# Side-chain swaps in a minibinder against a PIN domain-containing protein

The target was a PIN domain-containing protein from the Microgenomates group.

Target sequence: MDRVVLDTDTLIDYSKGYAPWIDTAMQTGSIRPVLPTIVIAEFFASKTLDDPYEIEVADRTFALFDRQDLTEPIAKTLGGLLRHKTYPVGAGTADLIIAATALSLQAPLATRNTAHFRSIPGLAFFPKVLP

Starting binder sequence: MKVNLSREEVRELVRKYYSERFGPIPEELEERFTDILLELLKEGNKEAIDKIIKKHGYSNSHYYSAAYLYHKIIKEEEKK

Structure prediction before any mutation:
């Protein structure tokens, strides 16, 4: 079962009901989705999460996935991206943490916006997208 | 709380609250959430969401939105 890192937009799409491919792939055992905890932070930035019911529902949704904290190895990978400036102009800190997570885990990133991440060396994408 | 609404009434509420929160709802998802919410409102128990999704063969990705819509509809019906 191959790990796949989810970005924030992918998690949002999943919560909207748009990303059924994640469930299909988990049910068949082909992938193991990984949710960087920075993605949780971005999801929790919505004011709807002031409602305890929304928190409960979000927590149940996150529990479907393996959560990945920003570990020291991932932080060192991120440091490398920052030091060498090997990331797109305008990339936010959360995007870089997500990319560093994927690089450190040697796992592809699931994102709607592969062009946003394409400049990062060694980053693979799921599903594999042709240019 | 059990709420007895017609299918068309449920569809309108699904469209309204989904669109309010997430943007325009695709027709296929509107039908699916209407199926789910119609049964869920008759059950009156948010814990039935997973059972109903499984009964219809729908995706677990529908859980978050279904739970949100149920909560929103119940909350607004209690104001009446």
């Amino acid at each position: 079962m191959d790990r796949v890192v989810l970005d924030t937009d992918t998690l949002i799409d999943y919560s909207k009901g748009y990303a059924p491919w994640i469930d299909t792939a988990m049910q068949t055992g082909s992938i193991r989705p990984v949710l960087p905890t920075i993605v949780i932070a971005e999801f929790f930035a919505s004011k709807t999460l002031d409602d305890p019911y929304e928190i409960e529902v979000a927590d149940r949704t996150f529990a479907l996935f393996d959560r990945q904290d920003l570990t020291e190895p991932i932080a060192k990978t991120l440091g490398g991206l920052l030091r060498h400036k090997t990331y797109p102009v305008g990339a936010g800190t959360a995007d870089l943490i997500i990319a560093a997570t994927a690089l450190s885990l040697q796992a592809p990133l699931a994102t709607r916006n592969t062009a946003h991440f394409r400049s990062i060396p060694g980053l693979a994408f799921f599903p594999k997208v042709l240019p | 709380m059990k709420v007895n609404l017609s299918r068309e009434e449920v569809r309108e509420l699904v469209r309204k609250y989904y669109s309010e929160r997430f943007g325009p709802i695709p027709e296929e998802l509107e039908e699916r959430f209407t199926d789910i919410l119609l049964e869920l409102l008759k059950e009156g128990n948010k814990e039935a969401i997973d059972k109903i999704i499984k009964k219809h063969g729908y995706s677990n990705s529908h859980y978050y939105s279904a739970a949100y819509l149920y909560h929103k509809i119940i909350k607004e019906e209690e104001k009446k």

Every structure and binding outcome described here came from prediction, and none from measurement.

1. Where His71Leu and Lys75His were made in the starting binder, predicted affinity fell sharply. His71 had hydrogen-bonded to target Asp51 and rested against target Tyr53, while Lys75 only grazed Asp51. Leucine cannot form that bond, but no reliable complex emerged, so the cause stayed uncertain. The starting binder remained the parent sequence, the best design so far.

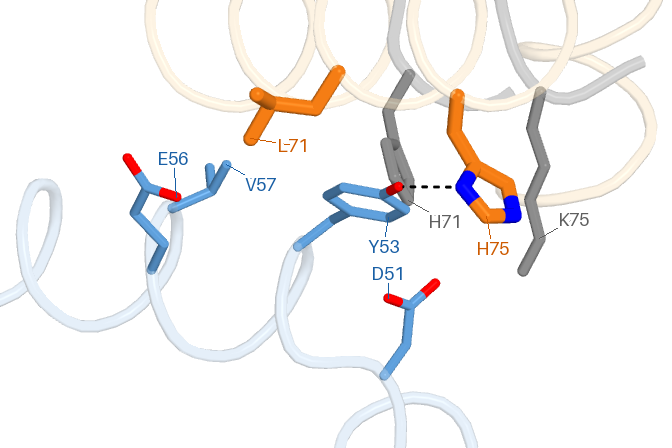
His71Leu and Lys75His beside target Asp51 and Tyr53, with old side chains in gray, new ones in orange and target residues in blue. Throughout, dashed lines are the polar contacts of just the one model drawn; a bond that most other predictions lack is treated as absent in the text.

2. With Tyr68Ile applied, predicted binding was enhanced. In the binder's fourth helix, tyrosine had packed against target Glu54, whereas isoleucine reached both Glu54 and Val57. A compact, branched hydrocarbon probably suited the nonpolar valine better. Binder Phe22 also gained a backbone hydrogen bond to target Lys16. This variant became the parent sequence.

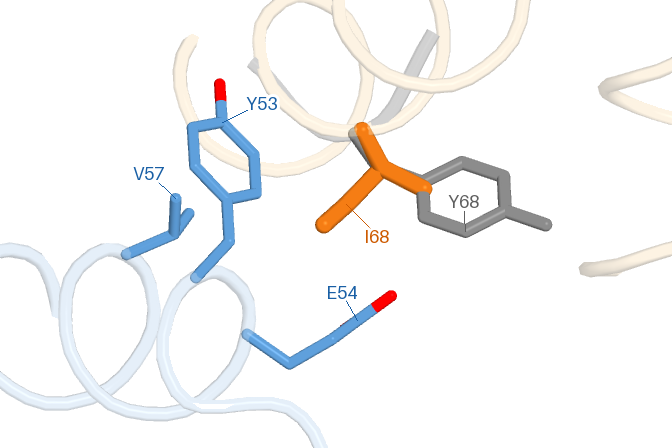
Tyr68Ile with target Tyr53, Glu54 and Val57.

3. Lys46Val, Asn60Phe and Tyr63Ile were tested together, and the computed verdict was a loss. Val46 gave up a salt bridge to target Glu56, and Phe60 merely kept a backbone hydrogen bond to target Asp23. Ile63 hardly reached target Arg60, whereas tyrosine had hydrogen-bonded to it and covered both it and Val57. That lost coverage may have mattered, though no swap was isolated. The parent sequence stood.

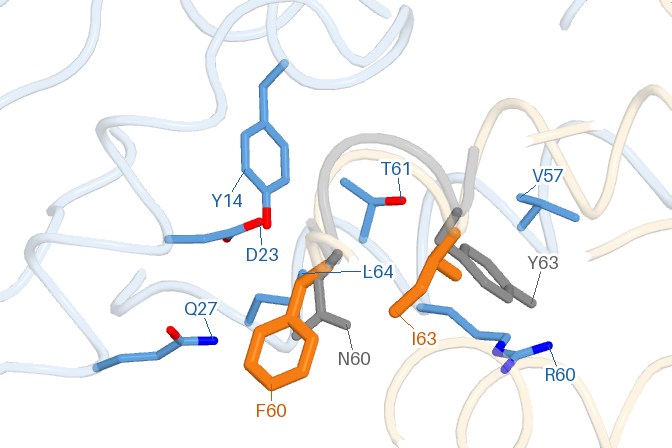
Asn60Phe and Tyr63Ile near target Asp23, Val57 and Arg60.

4. Asp50Asn left the design about equally good in predicted binding and was not adopted. Removing this charge from the third helix broke a salt bridge to target Arg60, and asparagine found no lasting partner. The bridge appeared dispensable, as solvent-exposed ion pairs often are.

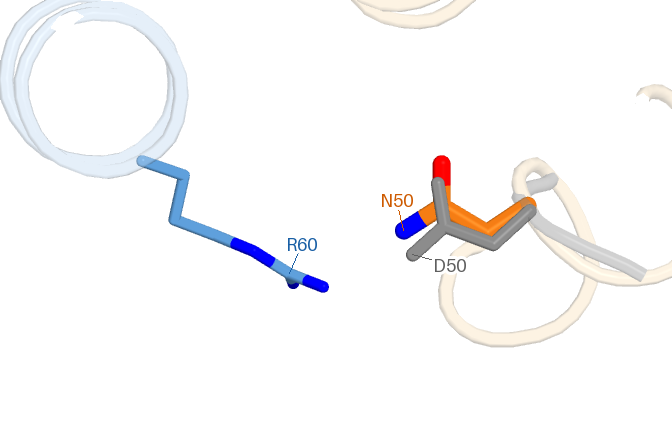
Asp50Asn with target Arg60.

5. For Tyr18Gln, Ser61Thr and the reversion Ile68Tyr, predicted affinity went down. Binder Gln18 lost the hydrogen bond to the backbone of target Lys16, and Tyr68 lost contact with target Val57, undoing the second step. Thr61 added hydrogen bonds and packing across target residues Tyr14 to Pro20, yet these did not rescue the combination, which was discarded.

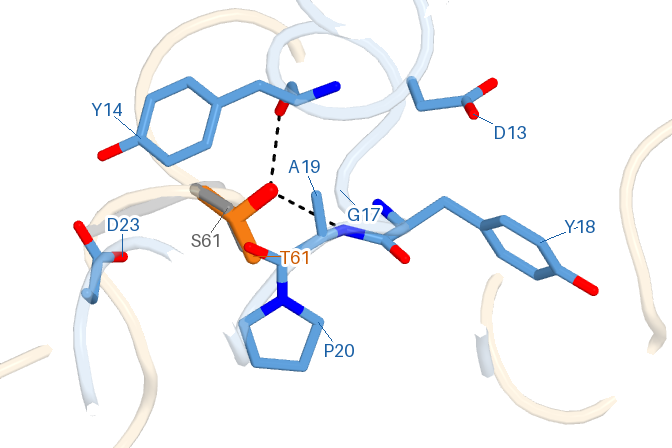
Ser61Thr among target Tyr14, Gly17, Tyr18, Ala19 and Pro20.

6. Where Phe22Ile was made, modelled affinity slipped. This first-helix position still touched target Lys16 and now met target Tyr18, but lost its backbone hydrogen bond to Lys16. Farther away, binder Lys46 lost its salt bridge to target Glu56. A flat ring may have seated better against the lysine's long chain, and Phe22 was retained.

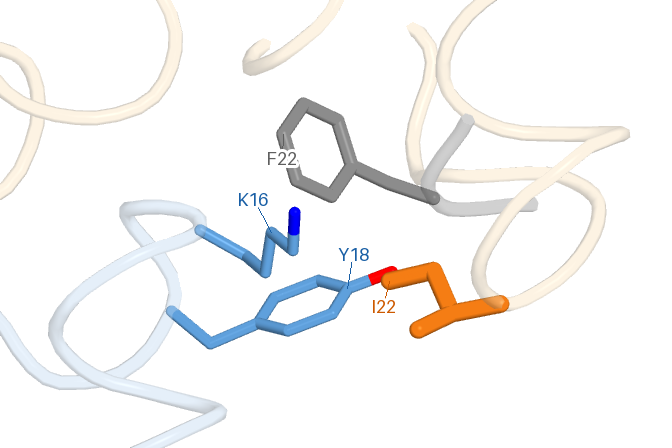
Phe22Ile with target Lys16 and Tyr18.

7. With Lys46Trp and Ile68Arg applied, predicted binding was greatly reduced. Trp46 traded the salt bridge to target Glu56 for broad packing, while Arg68 gained a salt bridge to target Glu54 and a hydrogen bond to the target's Ser15 backbone. Binder Tyr63, however, lost touch with target Val57. Added bulk, or a charge beside that valine, may have outweighed the new contacts. Neither swap was kept.

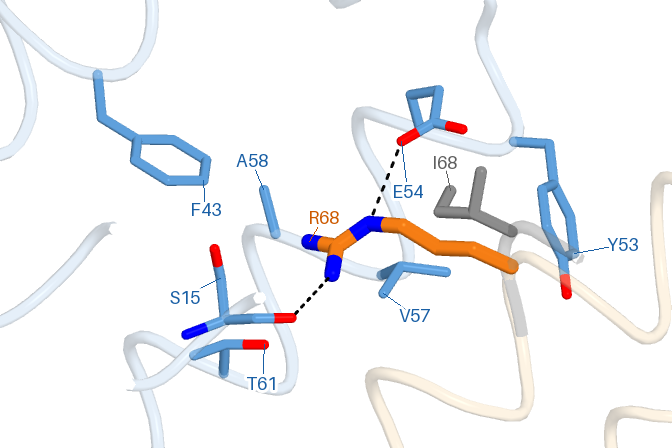
Ile68Arg near target Ser15, Glu54 and Val57.

8. The computed verdict on Ser59Ile was a loss, so the parent sequence stood. In the loop before the fourth helix, serine had touched target Pro20 and hydrogen-bonded to target Asp23. Isoleucine packed against both without that bond, although binder Ser61 gained one to Asp23. These contacts alone did not clearly explain the decline.

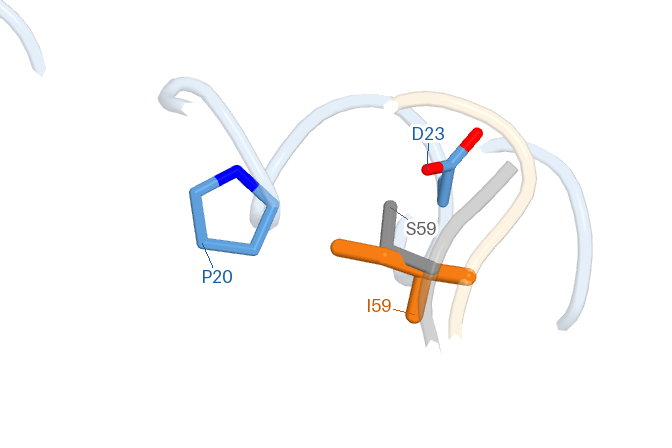
Ser59Ile with target Pro20 and Asp23.

9. Ser61Ala and His71Gln left the design a stronger predicted binder, and both entered the parent sequence. Ala61 kept the packing against target Tyr14 and the backbone hydrogen bond to target Asp23, and added another to Tyr14. Gln71 lay against target Tyr53, as histidine had. Small, helix-favoring alanine plausibly suited this close approach, but the credit could not be divided.

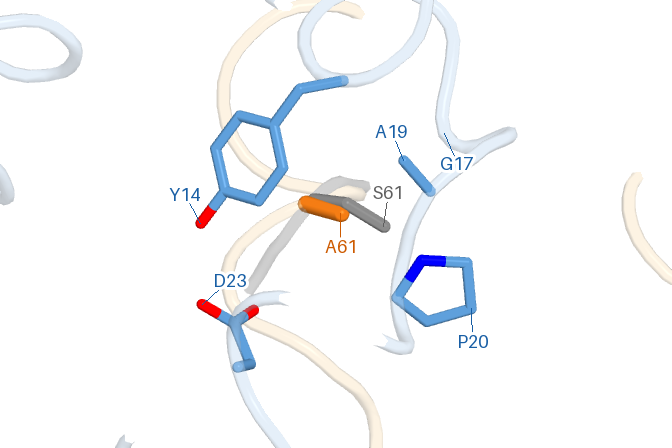
Ser61Ala near target Tyr14, Gly17 and Asp23.

10. For Phe22Leu, Glu47Arg and Tyr63Phe, predicted affinity dropped steeply, and the model could not place the binder with confidence. Phe22 had rested on target Lys16, Glu47 had sat near the like charge of target Glu56, and Tyr63 had hydrogen-bonded to target Arg60. Phenylalanine lacks the hydroxyl for that bond, and Arg47 might have repelled Arg60, but both explanations were conjectural. All were rejected.

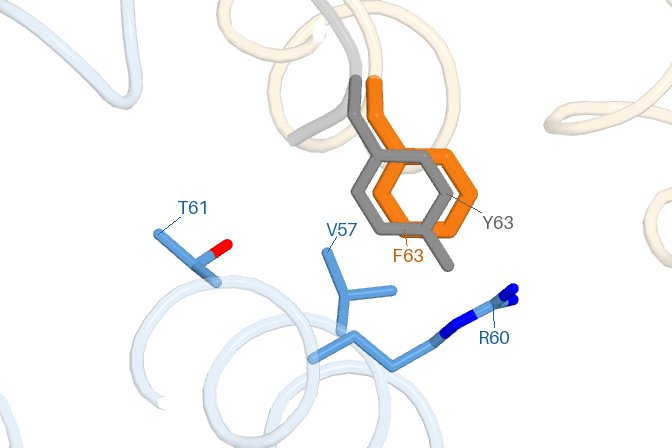
Tyr63Phe with target Val57, Arg60 and Thr61.

11. Where Asn60Leu and Tyr63Trp were made, computed affinity declined. Leu60 preserved the backbone hydrogen bond to target Asp23. Trp63 still covered target Val57 and Arg60 but made no hydrogen bond to the arginine, and binder Ala61 lost its backbone bond to target Tyr14. The larger ring may have shifted the helix, though the leucine could also have contributed. The parent sequence was unchanged.

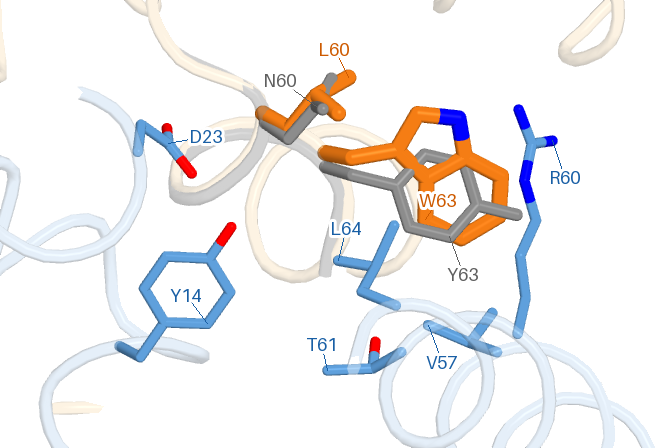
Asn60Leu and Tyr63Trp near target Asp23, Val57 and Arg60.

12. With Ala67Asp and Gln71Trp applied, predicted binding was severely reduced. Ala67 had packed against target Val57 and made a backbone hydrogen bond to target Tyr53. Aspartate touched both and formed a salt bridge with target Arg60, which lost its bridge to binder Asp50. Trp71, like glutamine, simply rested on Tyr53. Pressing a carboxylate against valine was possibly costly, and the pair was dropped.

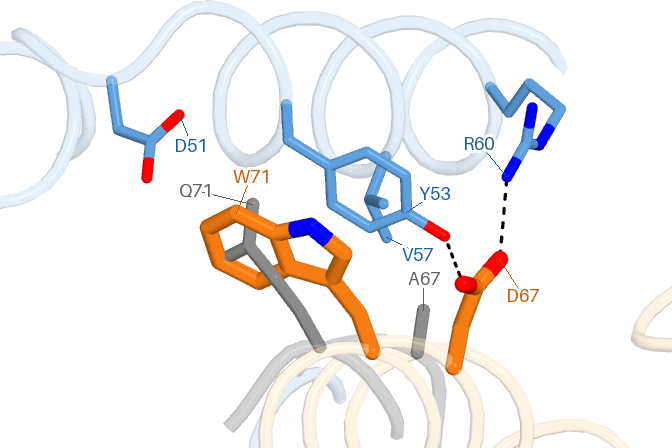
Ala67Asp and Gln71Trp with target Asp51, Tyr53, Val57 and Arg60.

13. Tyr64Trp, tested alone, drew a computed verdict of heavy loss. Tyrosine had nestled among target Ser15, Phe43, Val57 and Ala58 and hydrogen-bonded to target Glu54. Tryptophan kept the packing and reached target Thr61, but lost that bond. Hydrogen bonds from binder Arg21, Pro24 and Ser65 to the target also disappeared, suggesting that an oversized ring had disturbed the wider interface. Tyr64 stayed.

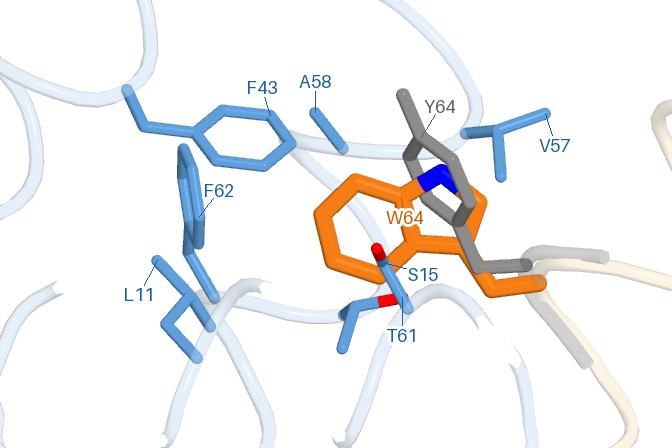
Tyr64Trp among target Ser15, Phe43, Val57, Ala58 and Thr61.

14. Asp50Pro, Ser59Pro and His62Tyr made the design a stronger predicted binder and were carried forward. Pro50 gave up the salt bridge to target Arg60, Pro59 replaced the hydrogen bond to target Asp23 with packing, and Tyr62 took over histidine's contact with target Gly17. Binder Gln71 gained a hydrogen bond to target Asp51. Since isoleucine at 59 had made similar contacts and fared worse, proline's rigidity may have helped, although no swap was isolated.

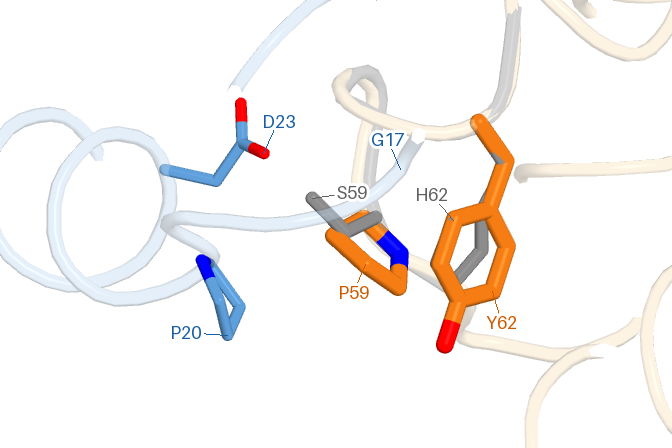
Ser59Pro and His62Tyr with target Gly17, Pro20 and Asp23.

15. For Lys46Pro, predicted affinity was essentially flat, and lysine was retained. Proline kept the contact with target Tyr53 while removing both the salt bridge to target Glu56 and a close approach to the positively charged target Arg60. The lost attraction and relieved repulsion may have cancelled.

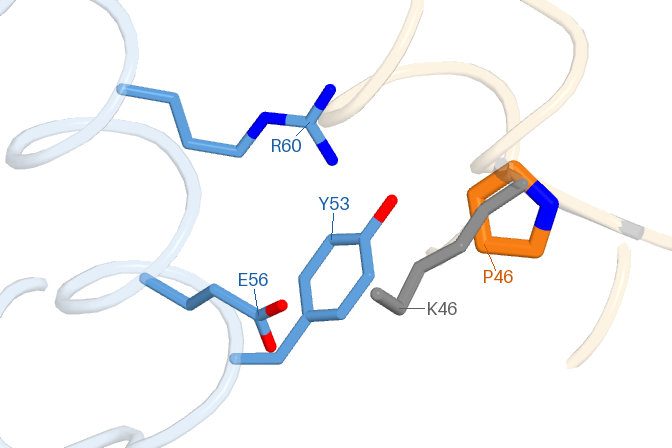
Lys46Pro with target Tyr53, Glu56 and Arg60.

16. Where Arg21Phe and Ser65Gln were made, predicted affinity plunged, and no dependable bound structure was obtained. Arg21 had hydrogen-bonded to target Thr48 and formed a salt bridge with target Glu54, neither of which a phenyl ring can do. Ser65 had bonded to the backbone of target Ser15 and Lys16, where glutamine may have been too long. Both swaps were discarded.

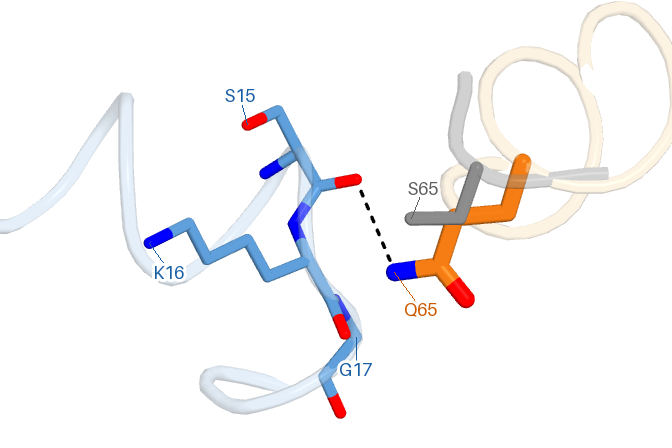
Ser65Gln with target Ser15, Lys16 and Gly17.

17. With Ala61Asn, Tyr63Leu and Gln71His applied, modelled binding was much reduced. Asn61 exchanged the backbone hydrogen bond to target Tyr14 for bonds to the backbone of target Gly17 and Tyr18, while His71 reproduced glutamine's contacts. Leu63 no longer held target Val57 or Arg60. Lost packing at 63 or crowding at 61 seemed the likelier causes, and the parent sequence stood.

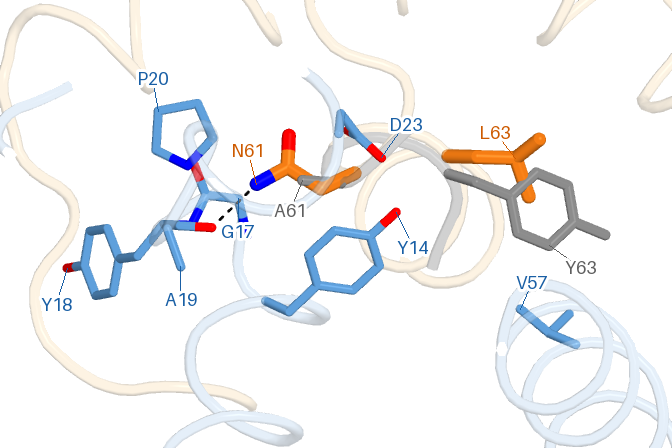
Ala61Asn and Tyr63Leu near target Tyr14, Gly17, Tyr18 and Val57.

18. The computed verdict on Ser65Ala was neutral, and serine was kept. Alanine lost the side-chain hydrogen bonds to target Ser15 and Lys16, but preserved the main-chain bond to Ser15 and packed against Lys16. Small size therefore seemed more important here than the hydroxyl.

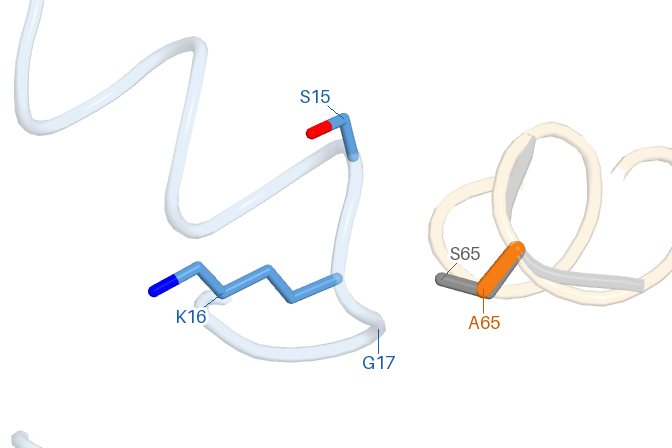
Ser65Ala with target Ser15, Lys16 and Gly17.

The best design came from step 14 and carried Asp50Pro, Ser59Pro, Ser61Ala, His62Tyr, Tyr68Ile and His71Gln. It was predicted to bind far better than the starting binder, with a confidently modelled interface.

Final binder sequence: MKVNLSREEVRELVRKYYSERFGPIPEELEERFTDILLELLKEGNKEAIPKIIKKHGYPNAYYYSAAILYQKIIKEEEKK

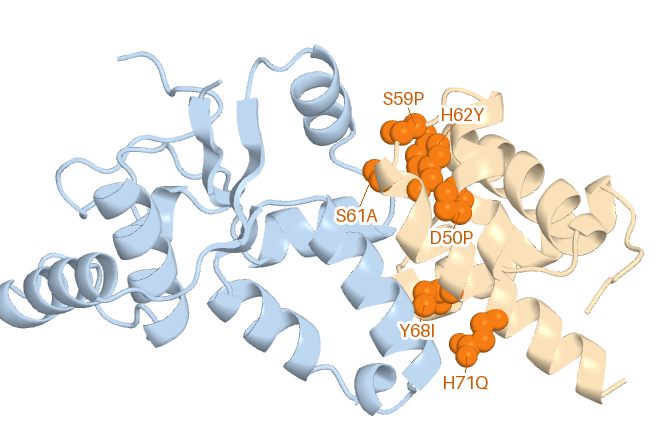
The final complex, with the target in pale blue, the binder in pale orange and side chains that differ from the start as orange spheres.

The predictions favored an interface carried by the binder's fourth helix. The clearest single-swap evidence supported tyrosine over tryptophan at 64, against target Phe43, Val57 and Ala58, and compact, nonpolar isoleucine at 68, beside target Glu54. Combined swaps pointed less firmly to tyrosine at 63, over target Val57 and Arg60, and to small residues at 61, 65 and 67, where the two backbones approached closely. Pro59, Tyr62 and Gln71 belonged to favored combinations, without individual proof of benefit.

In the binder's first helix, the predictions favored Phe22 against target Lys16 and, more tentatively, Tyr18 beside that lysine and Arg21 reaching target Thr48 and Glu54. The salt bridges from binder positions 46 and 50 appeared optional. The changes to avoid were extra bulk at 64, isoleucine at 22 or 59 and, probably, larger residues at the small positions or new charges beside target Val57. Additional contacts repeatedly accompanied weaker predicted binding, so a close fit appeared to matter more than their number.